Biochemist: The target is a bacterial luciferase domain-containing protein: MPDTLSPSQQITQAVTSWPGVEAGPGRRGEFAFTVSGREIGHLHGDHAAHFAFPKDVAASLKDEGRVVDHPVFPGKVGPAARRIADEQDIRAVIELMRLNYERVVARHGVPEAA

The starting design is an 88-residue minibinder: MKVTELSFAQIEKIAKKFTEKELKELLIKAAKKANKKVDIKKAKDDVEELFEAYGIAEIIYLFVMSVNYGYGSDMEKEALKLIEEYVQ

How does it sit?

Structural biologist: The structures, like every verdict on binding, come from calculation rather than measurement. Binder helix 3 faces a basic patch, with D46, E49 and E52 forming salt bridges to target R38 or R107. Binder Y54, in the following loop, rests on target A52 and P79. Helix 4 covers target V72 and F73, helix 1 reaches target K76, and binder Y69 and Y71 lie along the target's R27/R28 loop.

Biochemist: Taking that as the baseline, what does E12S/F51V/L62M/Y71Q do?

Structural biologist: E12 pairs with target K76, F51 grazes target K55, L62 meets target F73, and Y71 lies on target R27 and R28. Computed binding drops sharply. No reliable pose emerges, so the cause is unclear.

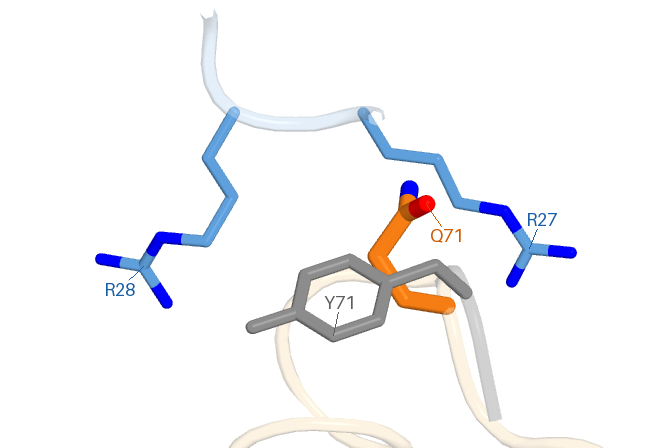
Y71Q overlaid on the earlier pose near target R27 and R28, with the old side chain gray, the new one orange and target residues blue. Here and below, any dashes link polar atoms that lie close in one sampled model; some don't hold up in repeat predictions, and the text doesn't count them.

Biochemist: And K42D/A53S/Y54E/G72Y?

Structural biologist: K42 sits near the like-charged target R38, A53 and Y54 share target A52, and G72 has no steady partner. The variant underperforms badly in silico and cannot be placed confidently. Putting a charge at 54 may spoil nonpolar packing.

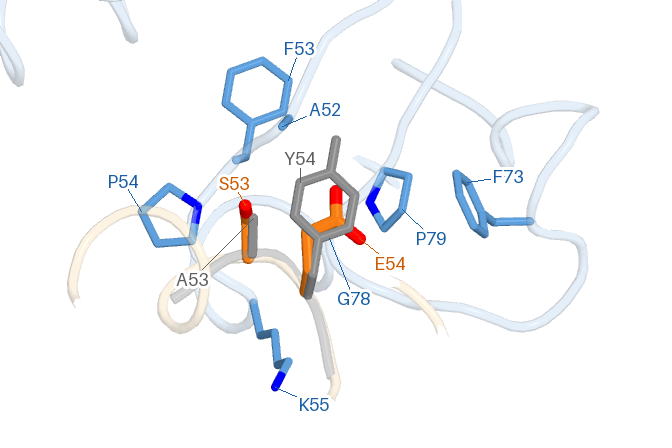
A53S/Y54E overlaid on the earlier pose, with target A52, F53 and P79.

Biochemist: What about E12D/D46Q/G70D?

Structural biologist: E12 and D46 bridge to target K76 and R38, while G70 makes no lasting contact. The calculation strongly disfavors this set. The pose is uncertain, perhaps because both salt bridges are disturbed.

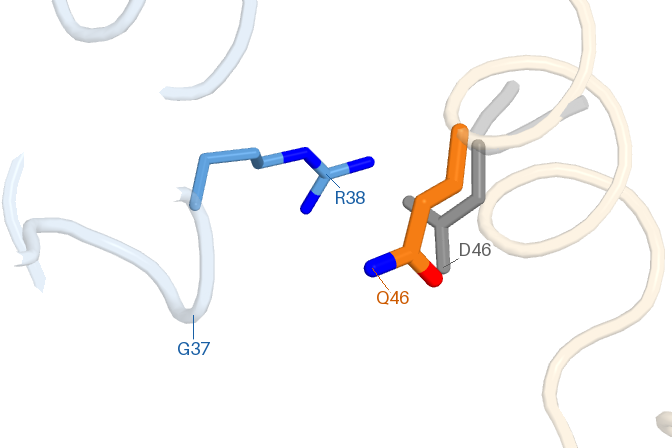
D46Q beside target G37 and R38.

Biochemist: How does A53Y/E58L/Y69E fare?

Structural biologist: A53 touches target A52, E58 target F73 and K76, and Y69 target R28. Computed binding is about unchanged, and the baseline stays. Y53 adds target F53 and P54, L58 adds target P79, and E69 pairs with target R28. Losses elsewhere, including E49's bridge to target R107, may offset these gains.

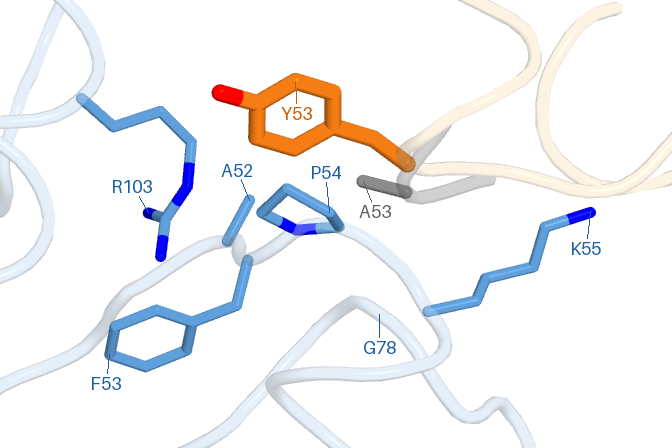
A53Y with target A52, F53 and P54.

Biochemist: And F8K/E49Q/Y54W?

Structural biologist: F8 leans on target K76, E49 engages target R38, R107 and H108, and Y54 covers target A52 and P79. Computed binding falls steeply, with no dependable pose. Charge repulsion, lost salt bridges or the larger ring could each contribute.

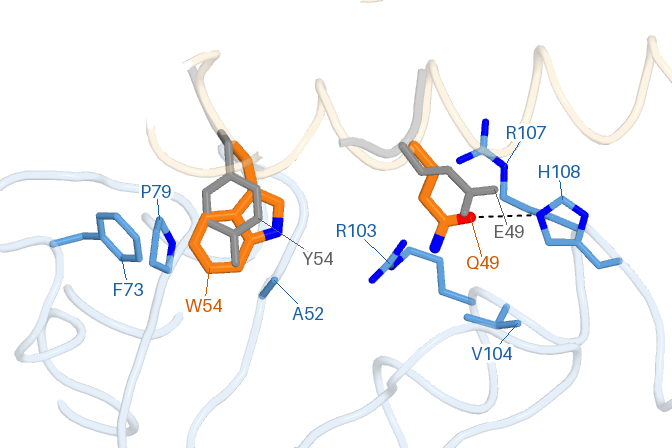
Y54W/E49Q with target A52, P79, R107 and H108.

Biochemist: What happens with E12N/D45S?

Structural biologist: E12 pairs with target K76, and D45 only brushes target R38 and H108. This trial is heavily disfavored by the calculation. S45 stays peripheral while N12 hardly reaches target K76, suggesting that the lost salt bridge matters.

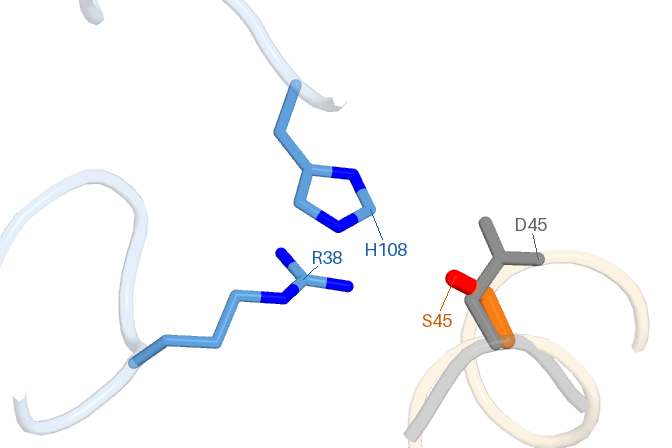
D45S near target R38 and H108.

Biochemist: And I11L/K42D/A43L/E52D?

Structural biologist: I11 and A43 lack steady target contacts, and K42 neighbors target R38. E52 touches target P54, bonds backbone to backbone with target K55 and bridges to target R107. The variant underperforms in silico. D52 loses only the bridge, plausibly through shorter reach, and D45 takes it over. D42 merely skims target R38, which also loses its bridge to binder E49.

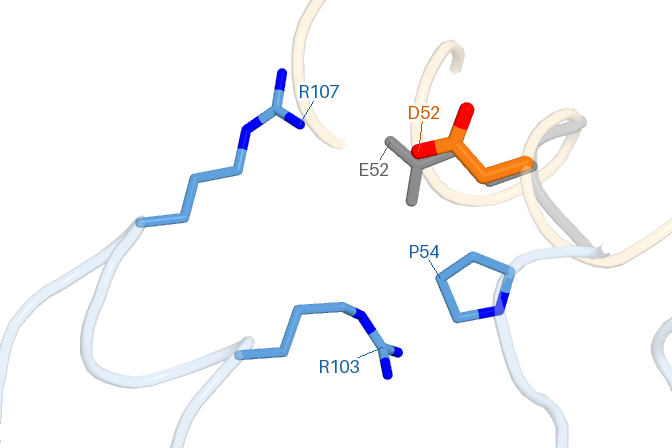
E52D with target P54, R103 and R107.

Biochemist: What of K42E/D45L/A53S?

Structural biologist: K42 faces target R38, D45 grazes target R38 and H108, and A53 rests on target A52. Computed binding goes up, making this the baseline. E42 takes over the bridge to target R38 from E49 and hydrogen-bonds to target H108, which L45 also touches. S53 bonds to the backbone of target F53. Turning repulsion into attraction and adding a small hydroxyl probably help, though neither is isolated.

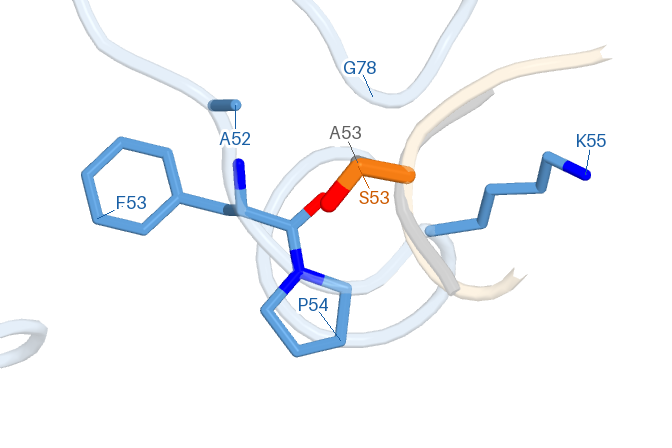
A53S beside target A52, F53 and P54.

Biochemist: From there, Y54I/Y69Q?

Structural biologist: Y54 sits on target A52 and P79, and Y69 on target R28. The pair underperforms severely in silico, leaving no trustworthy pose. Either flat ring may supply packing that its replacement cannot.

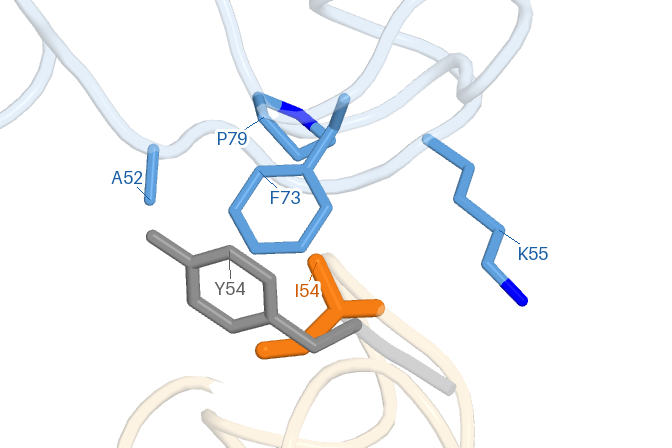
Y54I with target A52, F73 and P79.

Biochemist: And D46I/V47I/Y71K/I83V?

Structural biologist: D46 bridges to target R38, and Y71 spreads over target P25, R27, R28 and G29. V47 and I83 have no steady target partner. The calculation favors this set, which becomes the baseline. I46 only grazes target R38, whose bridge returns to E49, and K71 keeps just target R27. Residues 47 and 83 stay off the interface. These contacts don't readily explain the gain.

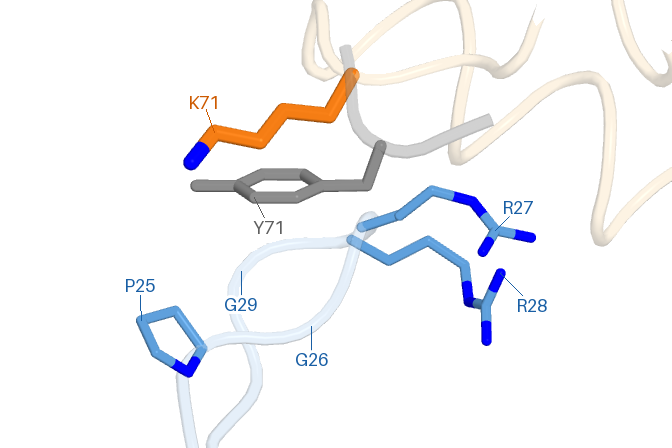
Y71K along target P25 through G29.

Biochemist: How about E52L/Y54T/S73L?

Structural biologist: E52 holds target K55 and R107, Y54 covers target A52 and P79, and S73 skims target R27. Computed binding plunges, and the pose is unresolved. Removing the acid or the ring could be responsible.

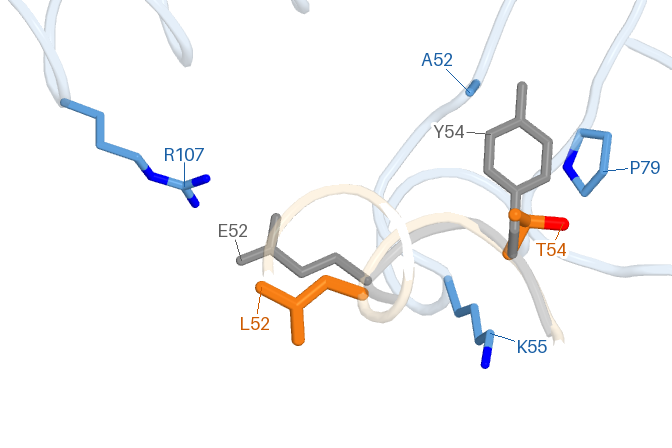
Y54T/E52L overlaid on the earlier pose, with target A52, K55, P79 and R107.

Biochemist: And E49Y/G72A?

Structural biologist: E49 bridges to target R38 and R107 and hydrogen-bonds to target H108, while G72 has no stable contact. This variant outperforms the baseline in silico and replaces it. Y49 nestles against target R38, R103 and V104, hydrogen-bonding to target R103 and the target E39 backbone. E52 gains a bridge to target R103. Since A72 only brushes target R27, the tyrosine's combined packing and bonding seems the likelier cause.

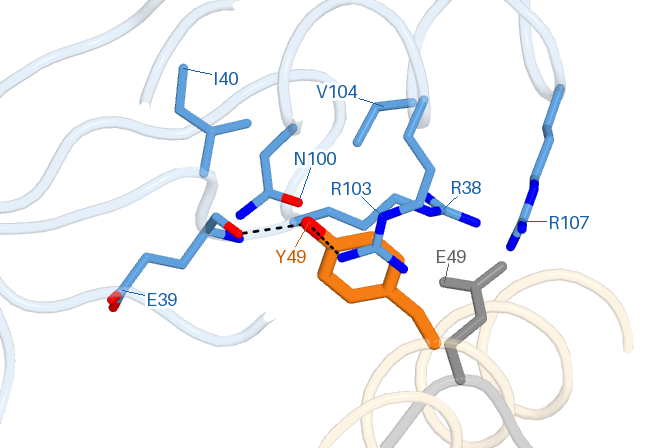
E49Y among target R38, E39, R103 and V104.

Biochemist: What does L45E/S53W/L62Q do?

Structural biologist: L45 touches target H108, S53 fits against target A52 and F53, and L62 meets target R28 and F73. The calculation strongly disfavors it and settles on no clear pose. Tryptophan may crowd the site, or the polar replacements may weaken packing.

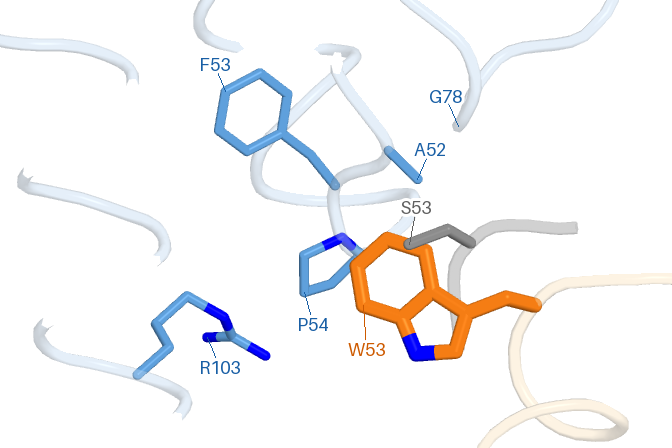
S53W with target A52, F53 and R103.

Biochemist: And E12W/Y69M?

Structural biologist: E12 pairs with target K76, and Y69 lies on target R28 and G29. Computed binding goes far down. The binder shifts, neither new residue keeps a steady contact, and F8 leaves target K76. Both old residues may help hold the orientation.

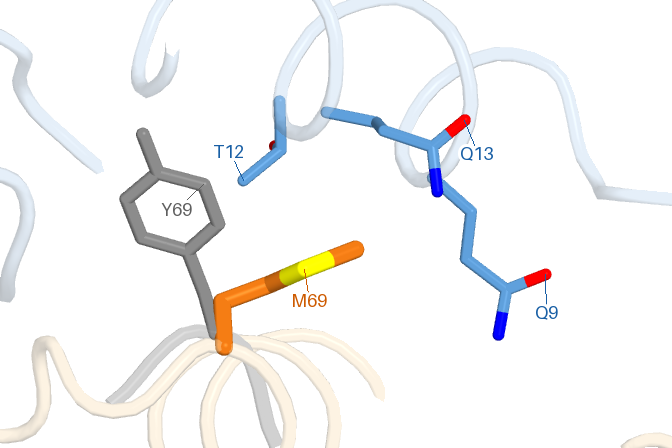
Y69M near target Q9, T12 and Q13, with the old binder overlaid on the new pose.

Biochemist: What about I46Q/S53Y/S66E/S73W?

Structural biologist: I46 now rests on target R38, S53 and S66 hydrogen-bond to target F53 and R28 respectively, and S73 grazes target R27. The variant greatly underperforms in silico and has no reliable placement. Tyrosine at 53 is tolerated in an earlier trial, so the changed surroundings or the other mutations may be to blame.

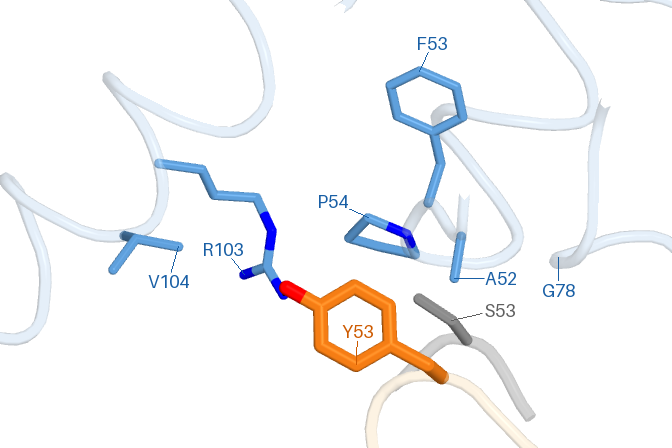
S53Y with target A52, F53, R103 and V104.

Biochemist: And I46L/M65V?

Structural biologist: I46 contacts target R38, and M65 spans target R28 and V72. Computed binding holds roughly level, so the baseline stays. L46 keeps target R38 and V65 keeps target R28, suggesting some latitude among nonpolar side chains here.

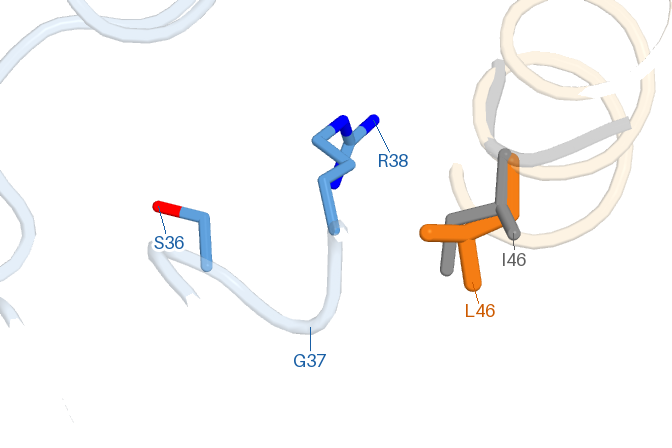
I46L beside target S36, G37 and R38.

Biochemist: How does E52V/Y54H/L62P fare?

Structural biologist: E52 bridges to target R103 and R107, Y54 covers target A52 and P79, and L62 touches target R28 and F73. It is heavily disfavored by the calculation, with no credible pose. Besides the lost charge and altered ring, proline may disrupt helix 4.

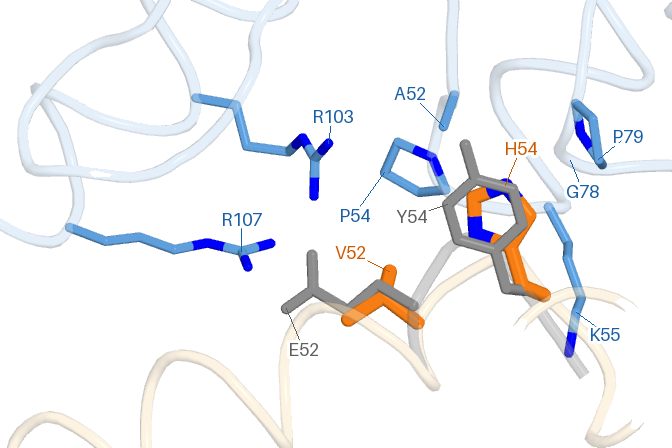
Y54H/E52V overlaid on the earlier pose, with target A52, P79, R103 and R107.

Biochemist: And Y49D/E52Q?

Structural biologist: Y49 lies against target R38, R103 and V104, while E52 pairs with target R103 and R107. Computed binding drops a long way. D49 bridges to target R38 and R107, and Q52 retains only the backbone bond to target K55. The new bridges apparently cannot replace the ring and E52's charge together.

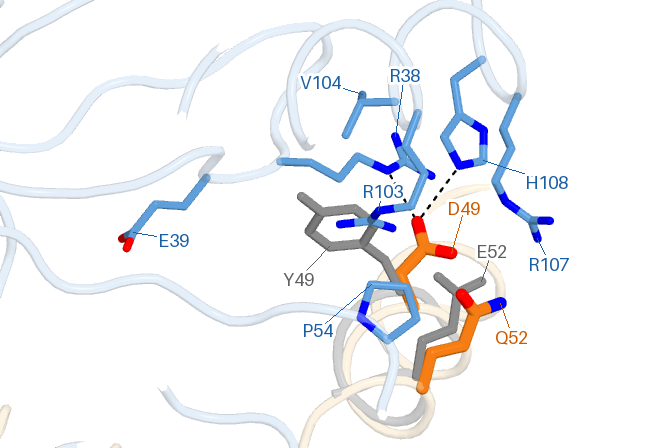
Y49D/E52Q with target R38, R103, R107 and H108.

Biochemist: What of Y54D/L62T?

Structural biologist: Y54 rests on target A52 and P79, and L62 on target R28 and F73. This trial underperforms by a wide margin in silico. The binder sits differently, with D54 at target H44 and T62 on target E30 and F31, probably because the original nonpolar packing is lost.

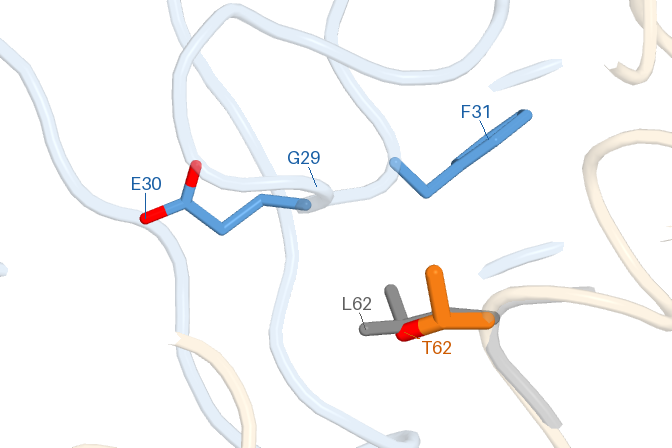
L62T near target G29, E30 and F31, with the old binder overlaid on the new pose.

Biochemist: Which design comes out best?

Structural biologist: The one combining K42E/D45L/A53S, D46I/V47I/Y71K/I83V and E49Y/G72A. It far outperforms the start in silico, and its interface is confidently predicted. Its sequence is: MKVTELSFAQIEKIAKKFTEKELKELLIKAAKKANKKVDIKEAKLIIEYLFESYGIAEIIYLFVMSVNYGKASDMEKEALKLVEEYVQ

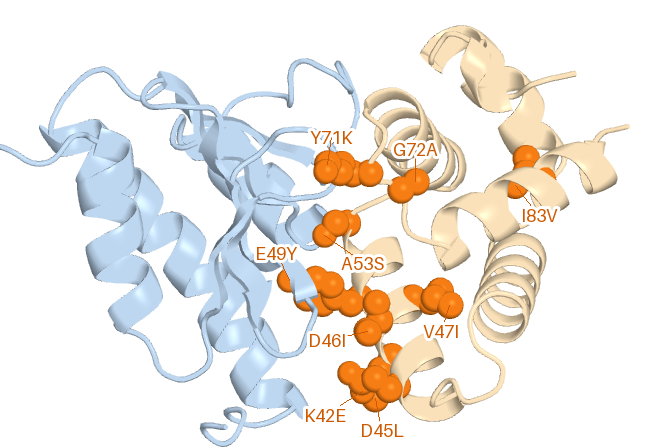
The final complex, with the target pale blue, the binder pale orange and side chains that differ from the start as orange spheres.

Biochemist: So what does this target want from a binder?

Structural biologist: Mutations always come in groups here, so individual preferences are inferences. The predictions favor glutamates at binder positions 12, 42 and 52, reaching target K76, R38 and the R103/R107 pair respectively. Yet the basic patch also offers nonpolar surface, including the arginines' carbon stems. It appears to suit aliphatic residues at binder 45 and 46, and a tyrosine at 49 that both packs and hydrogen-bonds. The favored design also bonds S53 to the target backbone, rests Y54 on target A52 and P79, and sets L62 against target F73. Binder Y69 covers target R28, though a glutamate pairing with that arginine is tolerated in one combination.

The predictions argue against shortening or neutralizing binder E12 or E52, and against replacing Y54 or L62. Every variant that does so underperforms in silico, and many lose a defined pose altogether.